Target, a DUF6879 domain-containing protein from Nocardiopsaceae: MREYLNDDDFTALFRSYRYTAWRLETRRYYGNVGEDKQFQEWLAGKDPGVEWLRPWLGMVREELAKGKRMERVRIVDNPPSDYLRWELWATPYNLAVGEDIRYLSRDHPIVAELPDEDFWIFDSRTLARFEFDGDDVAGIWLDDTPEAVVTALAARDAAWHHALTYTDYLAARVG

Starting nanobody, numbered sequentially rather than by an antibody scheme: DVQLQASGGGSVQAGGSLRLSCVASQNIDDFLFMGWYRQVPGSQRERVALITDSSTIYAGSVEGRFTISRDNAKNSIYLQMNNLKPEDSAVYYCRALRRKPYWGQGTQVTVSS

A model of the two together, with the target as the first chain:
Amino acid sequence: MREYLNDDDFTALFRSYRYTAWRLETRRYYGNVGEDKQFQEWLAGKDPGVEWLRPWLGMVREELAKGKRMERVRIVDNPPSDYLRWELWATPYNLAVGEDIRYLSRDHPIVAELPDEDFWIFDSRTLARFEFDGDDVAGIWLDDTPEAVVTALAARDAAWHHALTYTDYLAARVG
Amino acid sequence: DVQLQASGGGSVQAGGSLRLSCVASQNIDDFLFMGWYRQVPGSQRERVALITDSSTIYAGSVEGRFTISRDNAKNSIYLQMNNLKPEDSAVYYCRALRRKPYWGQGTQVTVSS
């Protein structure tokens, strides 16, 4: 049986890893991640500010100051949804504390070779896999199966190789 | 498989101190983190303190009063609890994450006014 991490355990992984944390984001929308009010305010033309993101940014700044890396690839649609436009609006704050978030079009041929699931992999060995119920995260669990870890590492290398940096992604969209 | 044995609970008056211990059944060098949770009847367990290789983290309600520490040679973590208050009364549980999460058995802390 799978044993899900509680929220505190999941957050603690980001203070526990020593070298690298890498994430694949495949969903078009994330319903229960604590941003819904701010997203709706932003959609309505209001400035939601950054208070909602400050705890994450503070923790990331502290951990990356120790020489760690934190990287993500987001699989995205063209044209961008309102939710993607929201994510793009927020990305500069993540980059400012040292995250490297890159963007890969869902139409790119390599995406057919990637798993259709979200995960974090820490230090190339600790794999945290996401389960969803619709748009909501239903649970996150650690999978130490060697085959699952190898598959995640292959996906990381393929996705990272083909993804565009934030700046390049924005430039390609404008051009 | 990891087993965690918590001990050191007891009864004290407000303002007193207690030291909890948690011993793991195996070497803790490769644990991702260890920590302490507490639970009052009818509530969910809440995290009190966490220790990693490079960080310690405390709940706001205990910061400055509680100190978590680790002794890898003894496969143990500790919680030094000073200036105890009645609201600190709870069953305290040790938690660890290695390849999956583990809980220890609880130890009761009772603080009388």
């Amino acid at each position: 049986m799978r044993e899900y991490l509680n929220d505190d355990d999941f957050t603690a992984l980001f203070r526990s890893y020593r070298y690298t944390a890498w994430r694949l984001e495949t969903r078009r929308y994330y319903g229960n991640v604590g941003e819904d009010k701010q997203f709706q305010e932003w959609l309505a033309g209001k400035d939601p500010g950054v208070e909602w993101l400050r705890p994450w940014l503070g923790m990331v700044r502290e951990e990356l100051a120790k020489g760690k890396r934190m990287e993500r690839v987001r699989i995205v649609d063209n044209p961008p949804s309102d939710y993607l436009r929201w994510e793009l609006w927020a990305t500069p704050y993540n980059l400012a504390v040292g995250e490297d978030i890159r963007y890969l079009s869902r139409d790119h041929p390599i995406v057919a070779e990637l798993p259709d699931e979200d995960f974090w992999i820490f230090d190339s060995r600790t794999l945290a896999r996401f389960e969803f119920d619709g748009d909501d995260v239903a649970g996150i669990w650690l999978d130490d199966t060697p085959e699952a870890v190898v598959t995640a590492l292959a996906a990381r290398d393929a996705a990272w190789h083909h993804a565009l940096t934030y700046t390049d992604y924005l430039a390609a969209r404008v051009g | 498989d990891v087993q965690l044995q918590a001990s050191g609970g007891g009864s004290v008056q407000a303002g007193g101190s207690l030291r909890l211990s948690c011993v793991a059944s195996q070497n803790i060098d490769d644990f991702l983190f260890m920590g302490w949770y507490r639970q009052v009847p009818g509530s969910q367990r809440e995290r009190v303190a966490l220790i990693t290789d490079s960080s310690t983290i405390y709940a706001g309600s205990v910061e400055g009063r509680f100190t978590i520490s680790r002794d890898n040679a003894k496969n143990s973590i500790y919680l030094q609890m000073n200036n105890l208050k009645p609201e600190d009364s709870a069953v305290y549980y040790c938690r660890a994450l290695r390849r999956k999460p583990y809980w220890g058995q609880g130890t009761q802390v009772t603080v009388s006014s």

The site on the target comprised helical residues (Asp8, Asp9, Ala12, Leu13, Arg15, Ser16, Glu63, Lys66), strand residues (Thr126, Leu142) and loops, including Glu3, Arg18 and Asp144. All structures and binding outcomes here were computed, and none was measured.

The first mutant, L32Q with F33R in CDR1, was strongly disfavored by the calculation. Leu32 had made a backbone hydrogen bond to the target's Ser16, and Phe33 had packed against its Asp9 and Ala12. No reliable pose emerged, so the cost of trading these hydrophobic side chains for polar ones could not be traced.

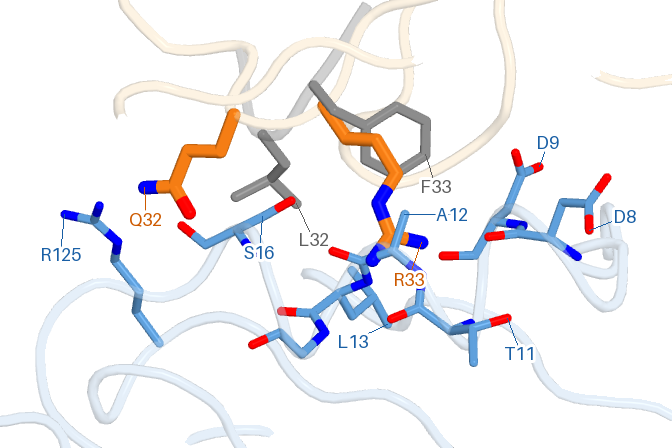
L32Q and F33R overlaid on the earlier pose near target Asp9, Ala12 and Ser16, with old side chains gray, new ones orange and target residues blue. Dashes in these pictures mark polar contacts in a single prediction; some don't hold up in repeat predictions, and the text doesn't count them.

L32H with T52I was also a far poorer predicted binder, and its placement was uncertain. In CDR2, Thr52 had rested against the target's Arg15 and Ser16 and hydrogen-bonded to the Arg15 backbone. Isoleucine has no hydroxyl to offer such a bond, which may have mattered.

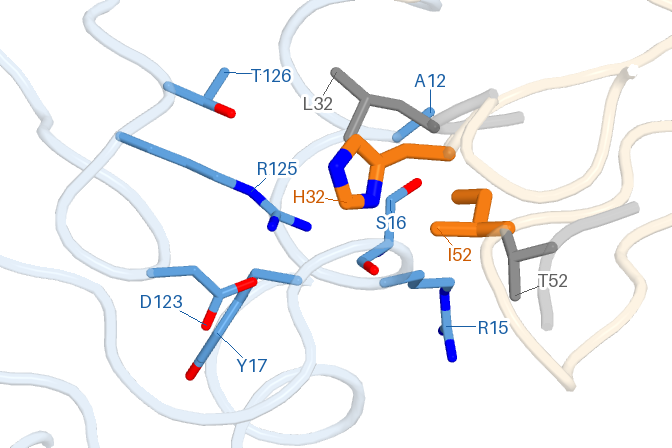
T52I and L32H overlaid on the earlier pose near target Arg15, Ser16 and Thr126.

When L32H was paired with K100R in CDR3, predicted affinity increased greatly. His32 gave up the backbone bond to the target's Ser16 and settled against its Leu13 and Thr126, a mixed surface that plausibly suits a flat, polar ring. Arg100, like the lysine before it, only grazed the target's Glu3, and framework Arg47 lost a hydrogen bond to the backbone of target Asp8. The contacts pointed to His32, although neither substitution was tested alone, and the result cast suspicion on T52I in the preceding mutant. This became the best design so far.

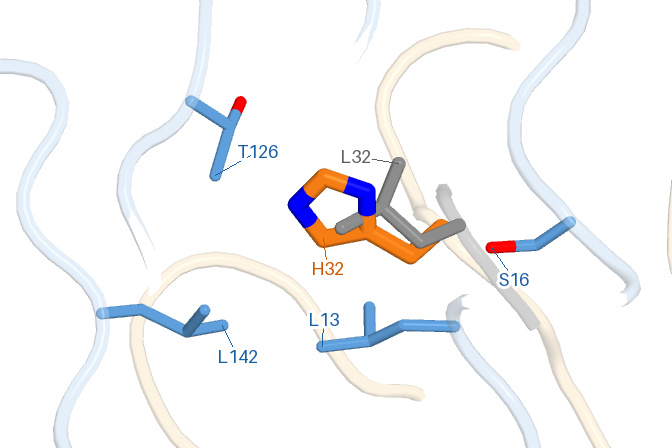
L32H beside target Leu13, Ser16, Thr126 and Leu142.

Adding D53R in CDR2 and P101S in CDR3 improved the modelled interface. Pro101 had merely leaned on the target's Glu3, whereas serine hydrogen-bonded to it through both backbone and side chain, and the binder's Arg95 gained a salt bridge to the same glutamate. Position 53 exchanged a salt bridge with target Arg18 for packing that brought like charges together, and the binder's Ser54 lost a backbone bond to target Lys66. The gains around Glu3 probably outweighed these costs. Both substitutions were carried forward.

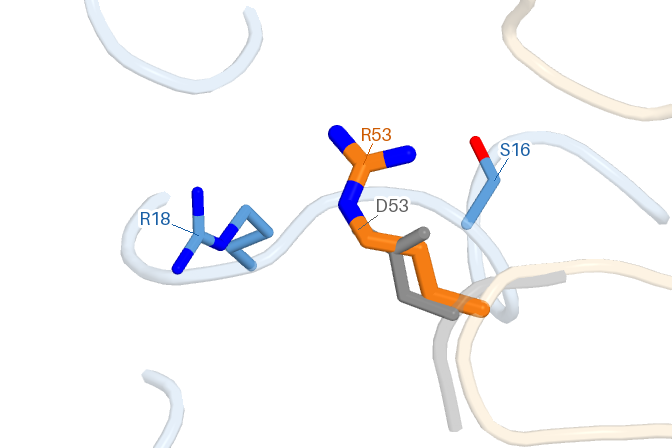
D53R beside target Ser16 and Arg18.

The F33W and L50A mutant was predicted to bind much more weakly. Phe33 and CDR2's Leu50 had both covered the target's Ala12. Enlarging one and shrinking the other may have spoiled the fit around that small side chain, but there was no dependable model to inspect.

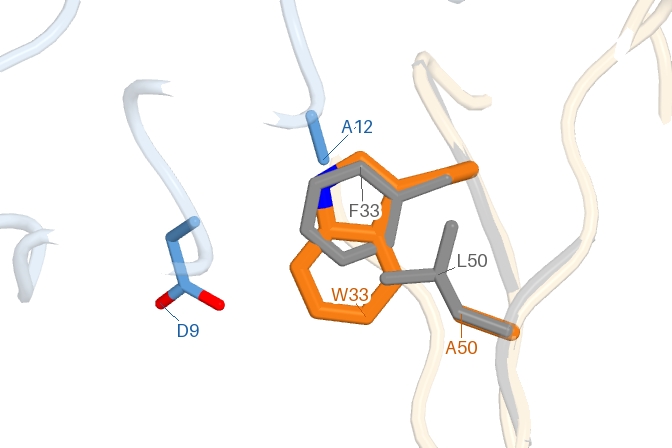
F33W and L50A overlaid on the earlier pose near target Asp9 and Ala12.

Predicted affinity fell steeply with L50F and S54I. Phe50 still touched the target's Ala12, but Ile54 replaced a hydrogen bond to its Lys66 with packing against its Lys68. The binder's Thr52 and Ser55 came away from target Arg15, and Ser55 lost its bond to target Glu63. The added bulk seemed to loosen CDR2's polar contacts.

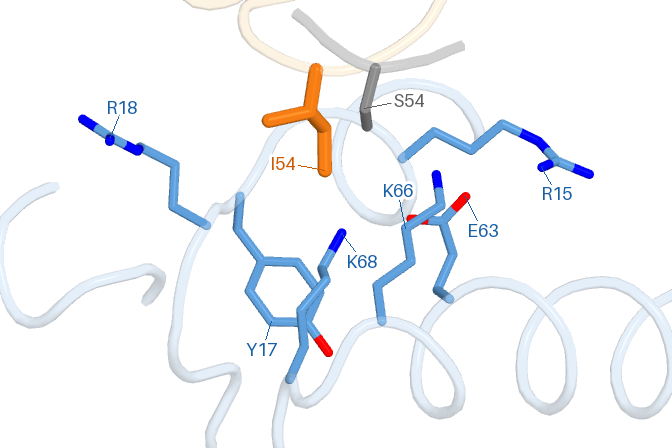
S54I among target Arg15, Glu63, Lys66 and Lys68.

With F33M and S101T, the modelled interface deteriorated sharply. Met33 retained the contacts with target Asp9 and Ala12, while Thr101 kept a side-chain bond to target Glu3 but not the backbone one. The binder's Leu97 gained contact with target Asp9, but Leu50 left target Ala12 and Thr52 lost its hold on target Arg15. Even conservative changes apparently disturbed neighboring residues.

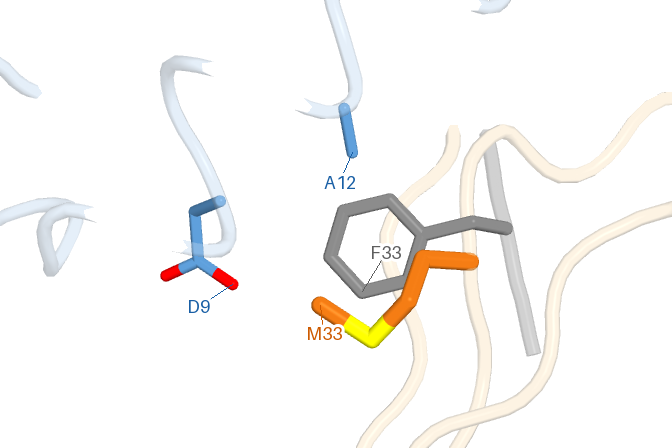
F33M beside target Asp9 and Ala12.

The calculation heavily disfavored S54W with R95N. Trp54 lay against the target's Arg18 instead of bonding to its Lys66. In CDR3, the short, neutral Asn95 scarcely reached target Asp9, where arginine had formed salt bridges with both Asp9 and Glu3. The pose shifted, and Thr52 detached from target Arg15. New contacts, including a salt bridge from Arg100 to target Glu3, evidently did not compensate.

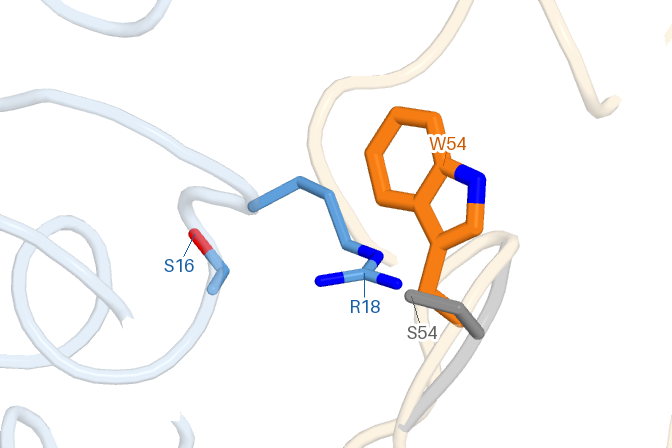
S54W near target Ser16 and Arg18, with the old binder overlaid on the new pose.

L50F with R53L gave a much poorer predicted binder that could not be placed with confidence. Leucine would remove the like-charge pairing with the target's Arg18, but any benefit went unseen. Both mutants carrying Phe50 fared badly, hinting that room beside target Ala12 was limited.

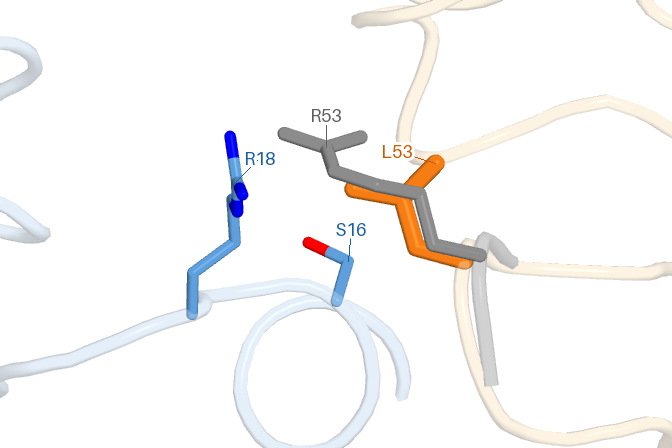
R53L overlaid on the earlier pose near target Ser16 and Arg18.

The R53H and R100N mutant was predicted to bind more tightly. His53 still packed against the target's Arg18, without the close like charge, and added a hydrogen bond to the backbone of target Ser16. CDR1's Asp29 now formed a salt bridge with that arginine. Asn100 bonded to the backbone of target Glu3, which Arg100 had only rested against. Either substitution could have supplied the gain, and together they became part of the best design so far.

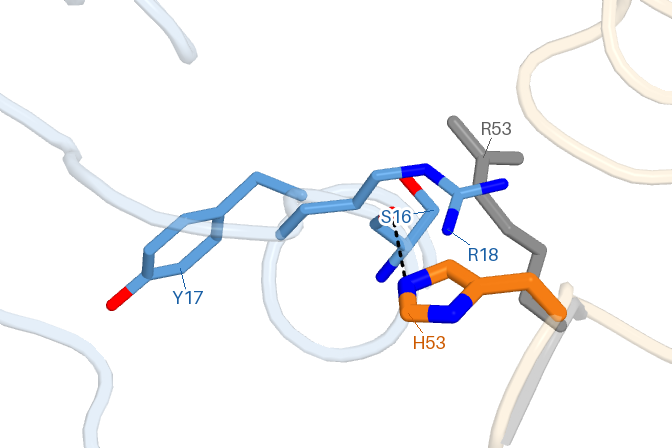
R53H beside target Ser16, Tyr17 and Arg18.

Predicted affinity decreased with F33I and R98Q. Ile33 still met the target's Asp9 and Ala12, but Gln98 in CDR3 forfeited arginine's salt bridge to target Asp144 and only brushed its Leu142. CDR2 rearranged, gaining some contacts while Leu50 left target Ala12 and Ser55 lost its bond to target Lys66. The missing charge pair was one plausible cause.

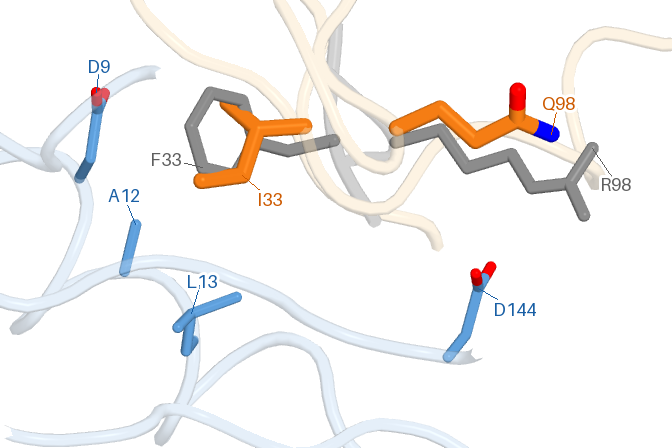
F33I and R98Q with target Asp9, Ala12, Leu13 and Asp144.

F33Y with S101D was strongly disfavored by the calculation and yielded no trustworthy pose. Tyrosine added a hydroxyl to the ring that had lain on the target's Asp9 and Ala12. Aspartate put a negative charge where serine had bonded to target Glu3, so repulsion may have contributed.

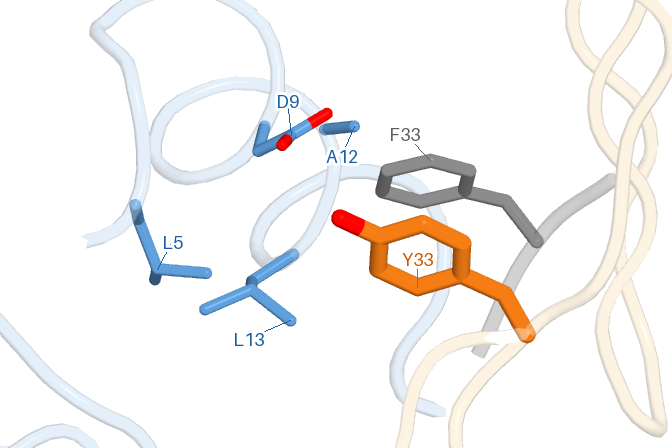
F33Y near target Leu5, Asp9, Ala12 and Leu13.

Far weaker binding was predicted for T52E with I57L, again without a reliable structure. Both original CDR2 residues had packed against the target's Arg15. Glutamate might seem a natural partner for arginine, but Thr52 had bonded to its backbone, a role that may require a short hydroxyl side chain.

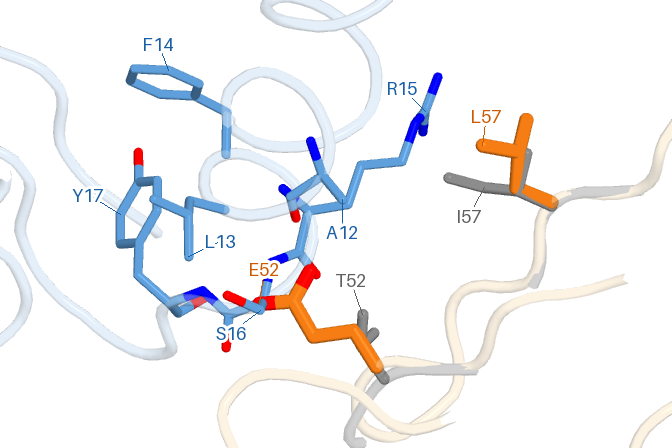
T52E and I57L overlaid on the earlier pose near target Arg15 and Ser16.

The S54G and R95I mutant was likewise a far poorer predicted binder with an unresolved pose. It removed the hydroxyl that had bonded to target Lys66 and the charge that had paired with target Glu3 and Asp9. As with the earlier change at both positions, their contributions could not be separated.

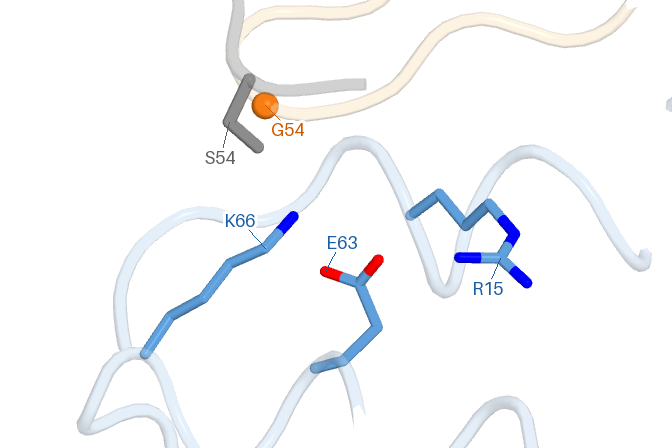
S54G overlaid on the earlier pose near target Arg15, Glu63 and Lys66.

R99K with N100V in CDR3 left predicted affinity essentially unchanged. Lys99 preserved the salt bridge to target Asp144, with its packing moving to target Leu142. Val100 rested against target Glu3 in place of asparagine's hydrogen bond, suggesting that this bond was dispensable. Neither substitution was kept.

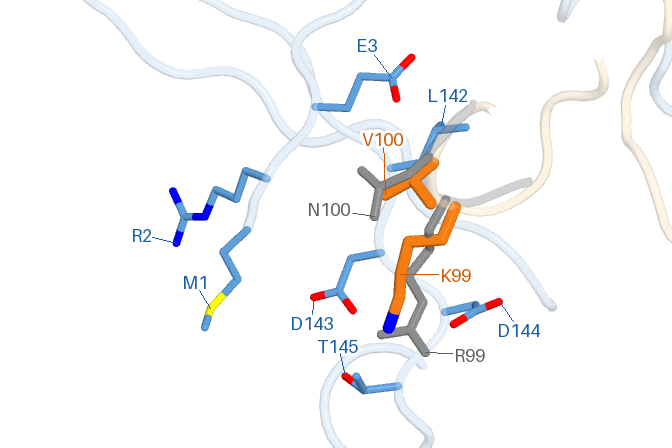
R99K and N100V with target Glu3, Leu142 and Asp144.

The best design overall carried L32H, D53H, K100N and P101S. It had a confidently modelled interface and was predicted to bind much more tightly than the starting nanobody.

Final sequence: DVQLQASGGGSVQAGGSLRLSCVASQNIDDFHFMGWYRQVPGSQRERVALITHSSTIYAGSVEGRFTISRDNAKNSIYLQMNNLKPEDSAVYYCRALRRNSYWGQGTQVTVSS

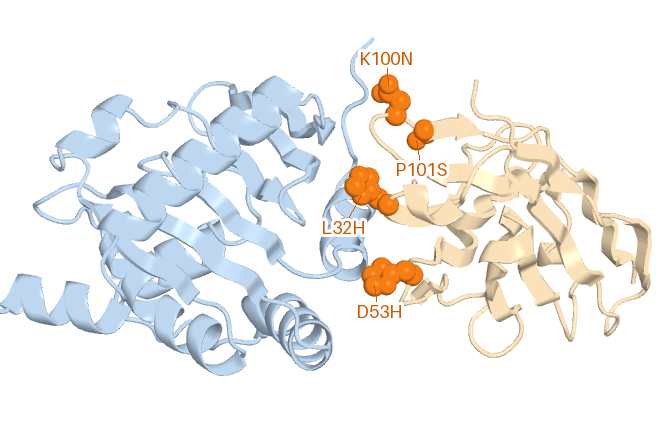
The final complex, with the target pale blue, the binder pale orange and side chains that differ from the start as orange spheres.

For this target, the predictions favored positive charges facing its acidic residues: binder Arg95 at Glu3 and Asp9, Arg47 at Asp8, and Arg98 with a basic residue 99 at Asp144. They favored Phe33 and Leu50 over the target's Ala12, His32 against its Leu13 and Thr126, and His53 beside its Arg18. Small hydroxyl side chains suited the polar contacts, with Thr52 at the target's Arg15 backbone, Ser54 and Ser55 at its Lys66 and Glu63, and Ser101 at its Glu3. Position 100 appeared tolerant.

Because substitutions came in pairs, the cautions are inferences. The predictions argued against replacing Phe33, resizing Leu50, removing the hydroxyls at 52 and 54, neutralizing Arg95 or Arg98, and placing an acid at 101.